Engineer: The target is an OmpA/MotB domain-containing protein from Thermodesulfobacteriota.

Target sequence: MKQALEDSKAASIEREGNLITILLKGDFMFDTNSFIVKPGLYNEIDRISRVLVEYPQTNIIVEGHTDSVGSETYNISLSEKRAIAVQNILTQKNVSPSRISINGLGESQPRATNSTPEGRQQNRRVEVKVSPVGSDPI

Starting antibody Fv, numbered sequentially along each chain: VH: EVQLVQSGAEVKKPGASVKVSCKASGYTFTSDFIHWVRQAPGQGLEWMGRILPYNNYINYAQKFQGRVTMTRDTSISTAYMELSRLRSDDTAVYYCARESLDYWGQGTLVTVSS VL: QSVLTQPPSVSEAPRQRVTISCSGSSSNIGSRGVHWYQQLPGKAPKLLIYYNDKRSAGVSDRFSGSKSGTSASLAISGLQSEDEADYYCAAKDTINMVWVFGGGTKLTVL

Here is the predicted structure of the unmutated complex.
Amino acid sequence: MKQALEDSKAASIEREGNLITILLKGDFMFDTNSFIVKPGLYNEIDRISRVLVEYPQTNIIVEGHTDSVGSETYNISLSEKRAIAVQNILTQKNVSPSRISINGLGESQPRATNSTPEGRQQNRRVEVKVSPVGSDPI
Amino acid sequence: EVQLVQSGAEVKKPGASVKVSCKASGYTFTSDFIHWVRQAPGQGLEWMGRILPYNNYINYAQKFQGRVTMTRDTSISTAYMELSRLRSDDTAVYYCARESLDYWGQGTLVTVSS
Amino acid sequence: QSVLTQPPSVSEAPRQRVTISCSGSSSNIGSRGVHWYQQLPGKAPKLLIYYNDKRSAGVSDRFSGSKSGTSASLAISGLQSEDEADYYCAAKDTINMVWVFGGGTKLTVL
């Protein structure tokens, strides 16, 4: 999985123990205030889906995240719908829905400062967290 | 102004099905969840499920799984809830509500009697 | 019964303050916002408070909400006879991506 995505500008992979986090950059996936996935990202999600189908003994958490612009309540709703949009594509690509859980976290878990445009861009993301079945949930 | 207008009251026999409609106006129908919540006479509110009209993403409450079907027609901004194999304890007012349960329809009384 | 626990009834004199409690768990109130609804007799529920303490548009500042851990409270100050209603708390539960309601609290203004 990691090598399949190393050249991507829209996705990156992080590993912590048994947890693999696939970070999908929000600006490549969505227009402002939208949860409609742009067509240019389907290759990345397709590659992720193929690997996830090959490793069926994994739990998947799809987390939506925003920057701090806008109300907290709006950002929670938008982040949930963005996570649902990614999950919908994964299931269309044969990833079992029973393996996937959804979480819209809004602006509550920033990766970078919200004080700069670059930091806000890093915060606008969807994280696909993959762990073996029977491991502690993250 | 956001409005959710539901279909009229219905009387059904046990074993039948009922389909309640909820027509939305005043917002972008496809972007917001529609929830279905019921309330039996003298009882509390009971969440039945939700649908996101844009992509047909649906969650059902476990109690109704297998008996409830939620659908929508985006061309007329209308959501539907169908409950099958009705029992007398399905007698209730059925509500639709938008998004985080912020705007509610007027309710539809469904009476199940033999 | 209901996943969120509310007292079945509360009562208080006019112009006084009353609180209505709502008790949940780490998977709902503990990790998500709580919302409060007023239901007048014969009417659809009306959103009063969303995400713990935010007042819905047009709702009097006599209504306020708070959350601590897995518990929440709705407070109503300056009680008026028109506040007699059923009050429900609600939250999303992260375990099953569902919404859960409290059993409701009937407020009587004495």
């Amino acid at each position: 999985m990691k090598q399949a995505l190393e050249d991507s500008k829209a996705a990156s992979i992080e590993r912590e123990g048994n947890l693999i986090t696939i970070l999908l950059k929000g600006d490549f996936m969505f227009d402002t205030n939208s949860f409609i996935v742009k067509p240019g990202l389907y290759n990345e999600i397709d590659r992720i889906s193929r690997v996830l189908v090959e490793y069926p003994q994994t739990n998947i958490i799809v987390e939506g995240h925003t920057d701090s612009v806008g109300s907290e309540t709006y950002n929670i709703s938008l982040s949930e719908k963005r996570a649902i949009a990614v999950q919908n594509i994964l299931t269309q690509k044969n990833v079992s829905p029973s393996r996937i859980s959804i979480n819209g976290l809004g602006e509550s878990q920033p990766r970078a400062t919200n004080s700069t445009p670059e930091g806000r861009q890093q915060n606008r993301r969807v994280e696909v967290k993959v762990s073996p079945v029977g491991s502690d949930p993250i | 102004e956001v409005q959710l207008v539901q279909s009229g009251a219905e009387v059904k026999k046990p074993g039948a099905s009922v389909k309640v409609s909820c027509k939305a106006s005043g917002y972008t129908f496809t972007s917001d969840f529609i929830h279905w919540v019921r309330q039996a006479p003298g009882q509390g509110l009971e969440w039945m499920g939700r649908i996101l009209p844009y992509n047909n993403y649906i969650n059902y409450a476990q109690k109704f799984q297998g008996r409830v079907t939620m659908t929508r027609d985006t061309s007329i901004s209308t959501a539907y809830m169908e409950l099958s194999r009705l029992r007398s304890d399905d007698t209730a007012v059925y509500y639709c509500a938008r998004e985080s349960l912020d705007y509610w329809g007027q309710g539809t009384l469904v009476t199940v009697s033999s | 019964q209901s996943v969120l626990t509310q007292p079945p009834s509360v009562s208080e004199a006019p112009r006084q303050r009353v609180t209505i409690s709502c008790s949940g768990s780490s998977s709902n109130i503990g990790s998500r916002g709580v919302h409060w609804y007023q239901q007048l007799p014969g009417k659809a529920p009306k959103l009063l408070i969303y995400y713990n303490d935010k007042r819905s548009a047009g709702v009097s500042d006599r209504f306020s909400g708070s959350k601590s851990g897995t518990s929440a409270s709705l407070a109503i100050s300056g009680l008026q006879s028109e506040d007699e209603a059923d009050y429900y708390c609600a939250a999303k539960d992260t375990i099953n991506m569902v919404w859960v309601f409290g059993g409701g609290t009937k407020l009587t203004v004495l």

Analyst: Every structure and outcome here is a computed prediction, with no affinity measurement behind it.

Engineer: The first step pairs VH Ser31→Arg in CDR-H1 with VH Asn55→Gly in CDR-H2. Ser31 rests on target Phe35 and hydrogen-bonds through its backbone to target Lys81, while Asn55 grazes target Ile84 and Asn88. What happens?

Analyst: The design ranks about the same, so the start stays. Arg31 keeps both contacts, and Gly55 only brushes target Asn88. A backbone bond needs no particular side chain, which may explain the tolerance at VH 31.

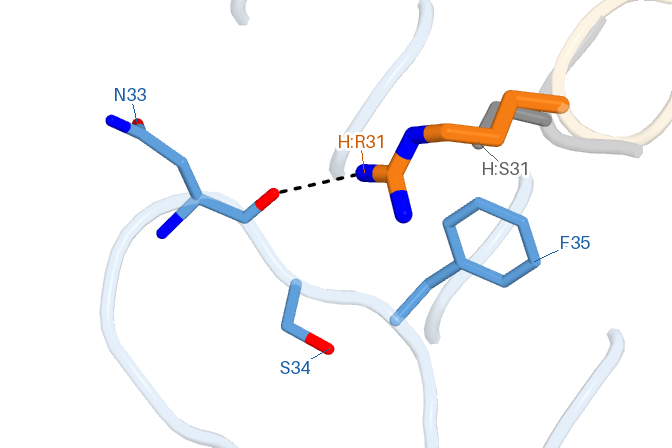
VH Ser31→Arg near target Asn33, Ser34 and Phe35, with the old side chain gray, the new one orange and target residues blue. Throughout, dashed lines are the polar contacts of just the one model drawn; a bond that most other predictions lack is treated as absent in the text.

Engineer: What about VL Met97→Gln in CDR-L3? The methionine lies against Ile102, on a target strand.

Analyst: Predicted binding is stronger, making this the best design so far. Gln97 hydrogen-bonds to the backbone of target Ile102. Its amide probably suits an available polar group on the strand better than methionine does.

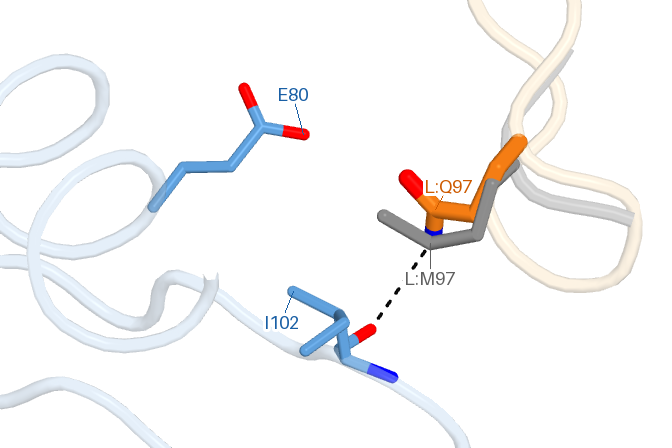
VL Met97→Gln with target Glu80 and Ile102.

Engineer: Next come VH Asn55→Phe and VH Tyr57→Trp. Asn55 hardly reaches the target, and Tyr57 sits against target Ile84 and Gln87.

Analyst: The pair ranks better, and both swaps carry forward. Phe55 covers target Phe35, Ile84, Ala85 and Asn88. Trp57 stays on target Ile84 and hydrogen-bonds to Gln87, and VH Leu52 also meets that isoleucine. Burying more of this largely nonpolar patch likely helps, though the step cannot divide the credit.

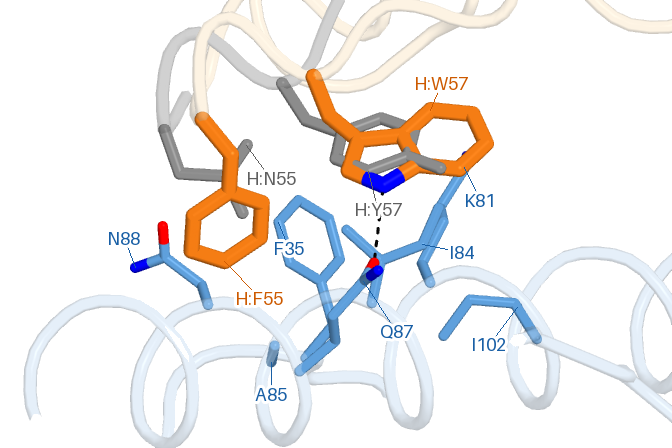
VH Asn55→Phe and Tyr57→Trp with target Phe35, Ile84, Ala85, Gln87 and Asn88.

Engineer: And VH Tyr54→Leu? The tyrosine contacts Phe35 and Ile36 in a target loop.

Analyst: It is predicted to bind much more weakly and is dropped. Leu54 reaches only target Phe35. Its neighbours rearrange, with VH Leu52 and Phe55 leaving target Ile84 for the loop. The tyrosine seems to span both loop residues and keep CDR-H2 in place.

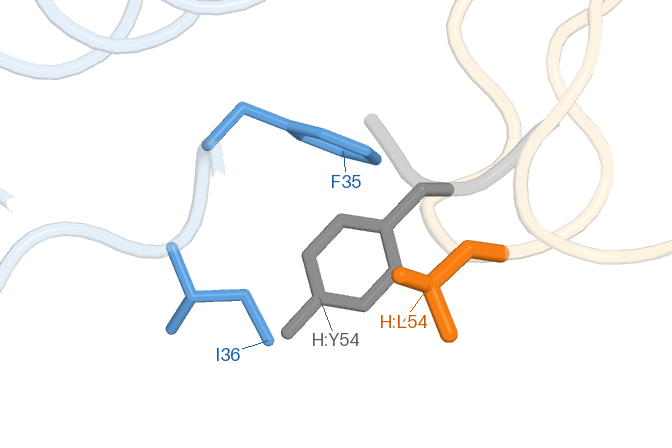
VH Tyr54→Leu beside target Phe35 and Ile36.

Engineer: Take VH Ser31→Asn with VL Thr94→Tyr. Ser31 touches target Phe35 and Lys81, and Thr94 has no stable contact.

Analyst: Predicted binding is essentially unchanged, and neither is kept. Asn31 repeats the serine's contacts, while Tyr94 only skims target Asn103, apparently too lightly to matter.

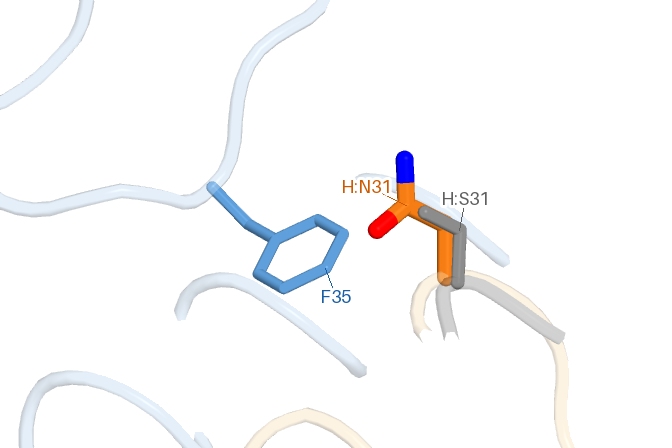
VH Ser31→Asn beside target Phe35.

Engineer: How does VH Phe33→Arg fare? That ring lies against Lys81 and Ile84 on a target helix.

Analyst: It ranks far worse, so Phe33 stays. The complex has no reliable predicted arrangement, leaving new contacts unknown. Plausibly, a charge is a poor substitute for a ring resting on isoleucine and the hydrocarbon stem of lysine.

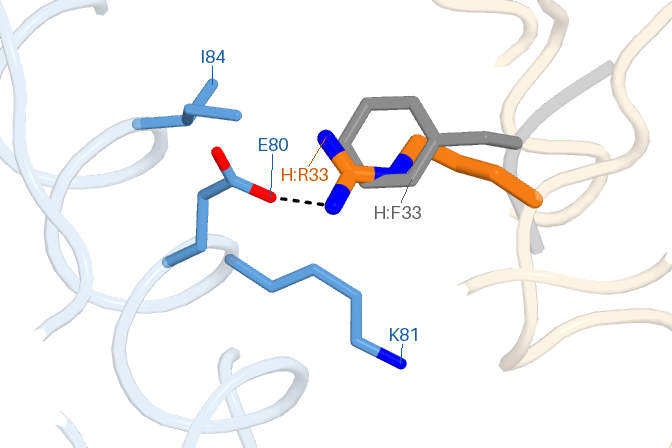
VH Phe33→Arg with target Glu80, Lys81 and Ile84.

Engineer: Then VH Phe55→Ile, where the ring covers target Phe35, Ile84, Ala85 and Asn88?

Analyst: The two rank about level, and Phe55 remains. Ile55 holds target Ile84 and Asn88, while VH Leu52 moves from target Ile84 to Phe35. A branched hydrophobic side chain that stays on the helix appears sufficient.

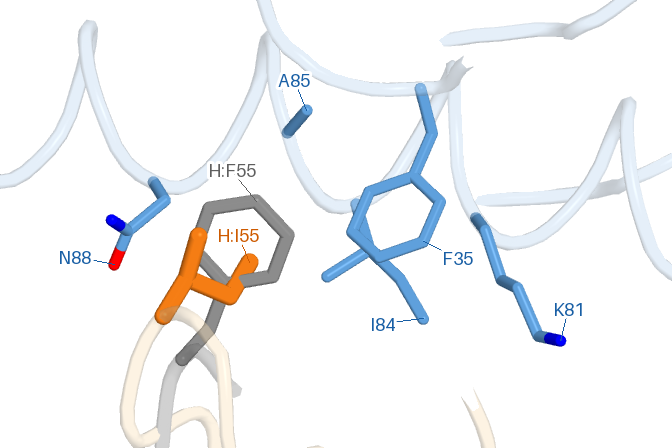
VH Phe55→Ile with target Phe35, Ile84, Ala85 and Asn88.

Engineer: Consider VH Tyr54→Met with VL Arg32→Tyr. Tyr54 spans target Phe35 and Ile36. Arg32, in CDR-L1, touches target Ile76 and hydrogen-bonds to Asn103 and the Gly104 backbone.

Analyst: This underperforms badly in silico and is discarded. The binder shifts on the target, Met54 keeps only target Phe35, and Tyr32 finds no lasting partner. VH Leu52 and Phe55 leave target Ile84, as they do with Leu54. Either swap could be responsible, or both.

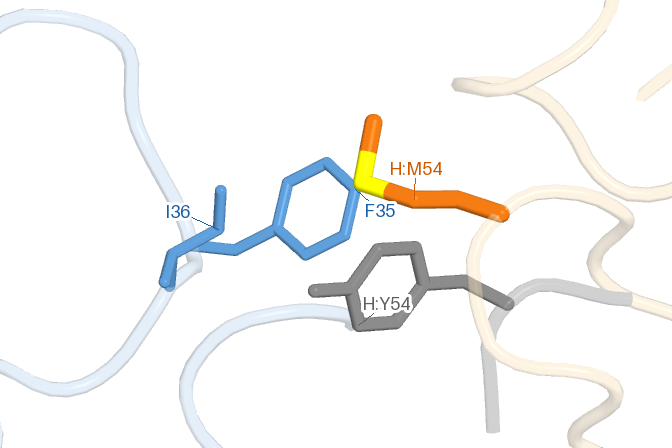
VH Tyr54→Met beside target Phe35 and Ile36.

Engineer: What of VH Tyr54→His with VH Glu99→Asp? Tyr54 sits on the target loop, and Glu99, in CDR-H3, hydrogen-bonds to target Ser77 and forms a salt bridge with Lys81.

Analyst: Predicted binding is weaker, so neither stays. His54 preserves both loop contacts. Asp99 keeps the bond to target Ser77 but loses the salt bridge, probably because it is a carbon shorter. That is a plausible cost, though the histidine may contribute too.

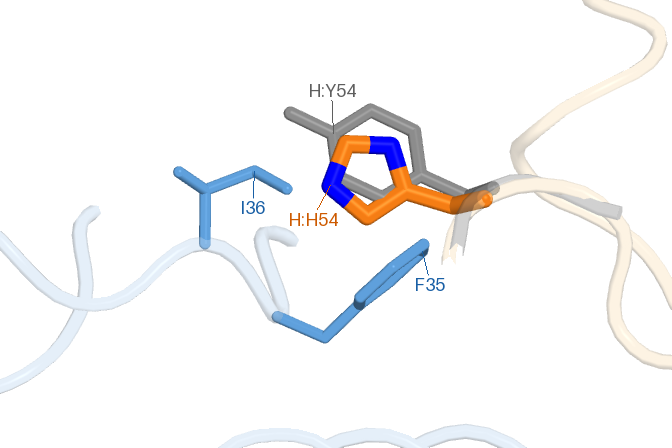
VH Tyr54→His beside target Phe35 and Ile36.

Engineer: Now VH Ser31→Asp with VL Tyr51→Phe. Ser31 still touches target Phe35 and Lys81, and Tyr51, in CDR-L2, leans on target Glu72.

Analyst: The design is predicted to bind more tightly and becomes the best design so far. Both new residues make the same contacts as the old, so contacts don't explain the gain. An acid near target Lys81 might help electrostatically, but neither swap is tested alone.

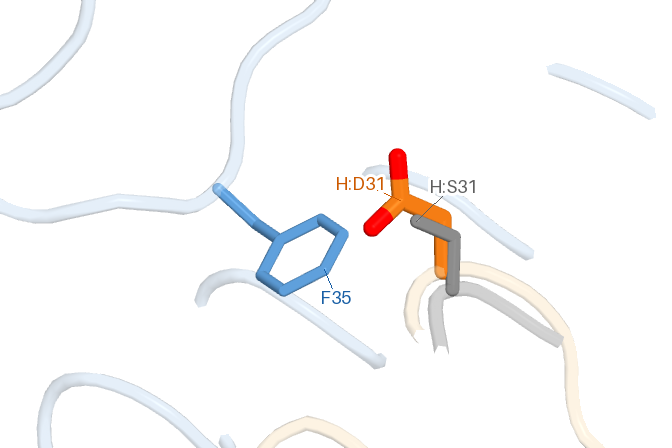
VH Ser31→Asp beside target Phe35.

Engineer: Suppose VH Phe33→Trp joins VH Phe55→Met. Phe33 rests on target Lys81 and Ile84, and Phe55 bridges the target's loop and helix.

Analyst: That ranks much worse, and both phenylalanines stay. Trp33 retains only target Ile84, and Met55 only target Phe35. VH Trp57 also loses its bond to target Gln87. The bulkier ring, the flexible methionine or both may unsettle the packing along the helix.

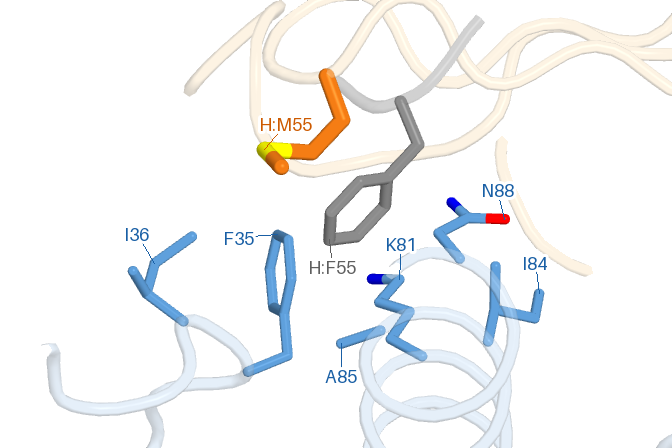
VH Phe55→Met with target Phe35, Ile84, Ala85 and Asn88.

Engineer: And VL Arg32→Lys? The arginine hydrogen-bonds to target Asn103 and the Gly104 backbone.

Analyst: Predicted binding holds about steady, and Arg32 is retained. Lys32 makes both bonds, suggesting that either long, positively charged donor can serve this strand.

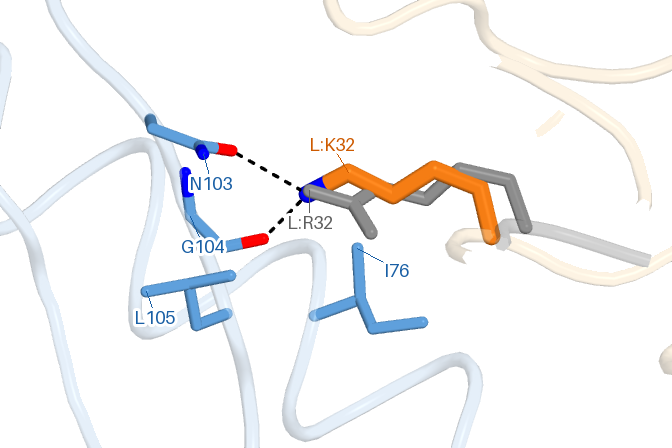
VL Arg32→Lys with target Ile76, Asn103, Gly104 and Leu105.

Engineer: What does VH Phe55→Gln do, replacing the ring on target Phe35, Ile84, Ala85 and Asn88?

Analyst: It is predicted to bind far more weakly and is set aside. Gln55 makes no persistent contact, VH Leu52 leaves target Ile84, and VH Trp57 loses target Gln87 and Ile102. Since isoleucine is tolerated here, the problem is probably lost hydrophobic packing on the helix rather than lost aromaticity.

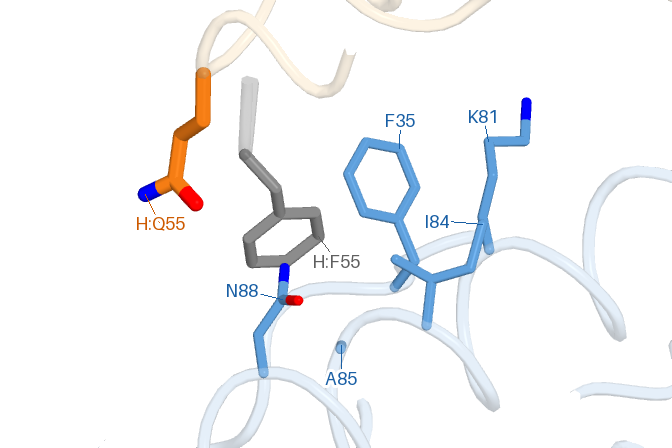
VH Phe55→Gln with target Phe35, Ile84, Ala85 and Asn88.

Engineer: Next is VH Asp31→His with VH Tyr54→Thr. Asp31 touches target Phe35 and Lys81, and Tyr54 touches target Phe35 and Ile36.

Analyst: The pair underperforms in silico and is not adopted. His31 keeps the same contacts, while Thr54 misses target Ile36. The short threonine is a reasonable suspect, but removing the charge at VH 31 could also count.

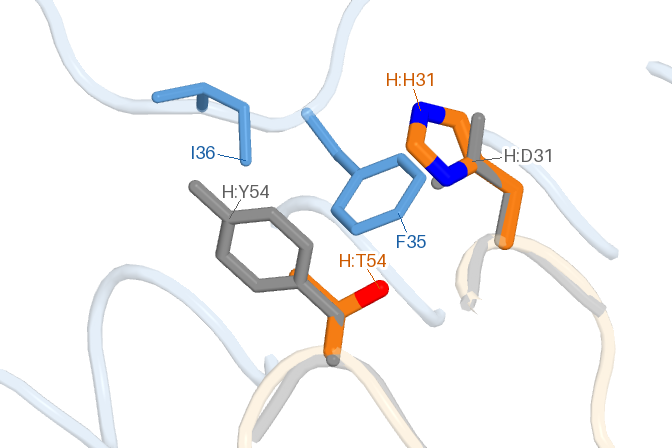
VH Asp31→His and Tyr54→Thr with target Phe35 and Ile36.

Engineer: How about VH Trp57→Tyr with VL Lys92→Phe? Trp57 lies on target Ile84 and Ile102 and bonds to Gln87. Lys92 forms a salt bridge with target Glu80.

Analyst: The ranking hardly moves, and the best design so far stands. Tyr57 keeps both isoleucines without the hydrogen bond, Phe92 just grazes target Glu80, and VH Phe33 loses target Lys81. Neither polar link looks essential, although one swap could mask the other.

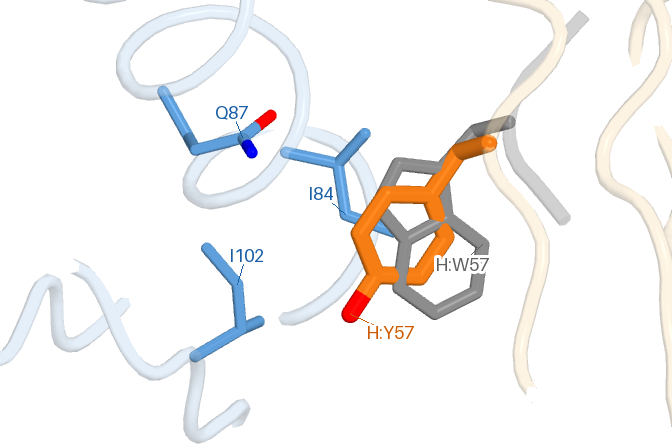
VH Trp57→Tyr with target Ile84, Gln87 and Ile102.

Engineer: And VH Phe33→Glu, at the ring that meets target Lys81 and Ile84?

Analyst: Predicted binding is much weaker, so Phe33 remains. Glu33 loses that packing and sits near target Glu80, where like charges would repel. Arginine also fares poorly here, suggesting that the site disfavors either charge.

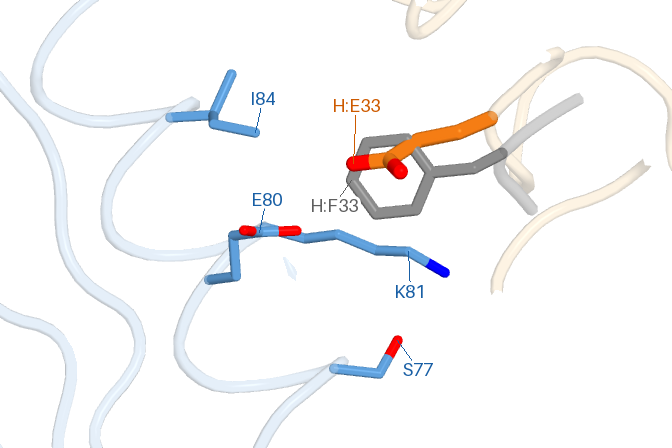
VH Phe33→Glu with target Ser77, Glu80, Lys81 and Ile84.

Engineer: Which design is best overall?

Analyst: The one carrying VH Ser31→Asp, Asn55→Phe and Tyr57→Trp with VL Tyr51→Phe and Met97→Gln. It ranks far better than the start, and its interface is confidently predicted, although the VL Gln97 bond is no longer among its main contacts.

Its sequence: VH: EVQLVQSGAEVKKPGASVKVSCKASGYTFTDDFIHWVRQAPGQGLEWMGRILPYFNWINYAQKFQGRVTMTRDTSISTAYMELSRLRSDDTAVYYCARESLDYWGQGTLVTVSS VL: QSVLTQPPSVSEAPRQRVTISCSGSSSNIGSRGVHWYQQLPGKAPKLLIYFNDKRSAGVSDRFSGSKSGTSASLAISGLQSEDEADYYCAAKDTINQVWVFGGGTKLTVL

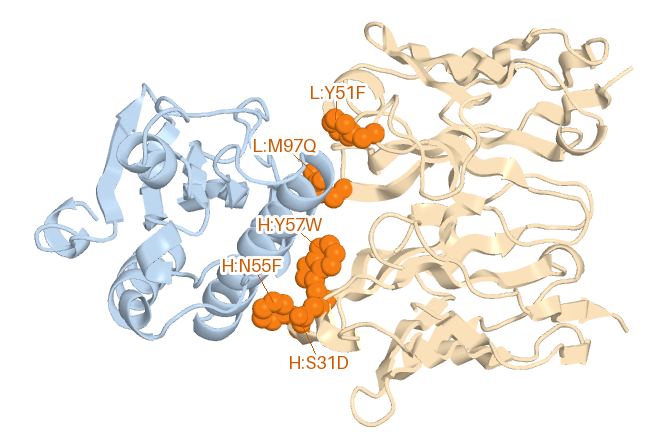
The whole final complex, with the target pale blue, the binder pale orange and side chains that differ from the start as orange spheres.

Engineer: So what does this target want from a binder?

Analyst: The predictions favor hydrophobic cover over target Phe35, Ile36 and Ile84. That means phenylalanine at VH 33, tyrosine at VH 54, phenylalanine or isoleucine at VH 55, and tryptophan or perhaps tyrosine at VH 57.

Around that patch, the favored design meets target Lys81 with VH Asp32 and Glu99, and target Glu80 with VH Arg50 and the apparently less critical VL Lys92. Arginine or lysine at VL 32 bonds to target Asn103 and Gly104. VH 31 keeps its contacts with varied side chains, and glutamine is preferred to methionine at VL 97.

The predictions argue against a charge at VH 33, leucine at VH 54 and glutamine at VH 55. On evidence from paired swaps only, they also discourage other replacements for VH Tyr54, a shorter acid at VH 99, tyrosine at VL 32, and VH Trp33 combined with Met55.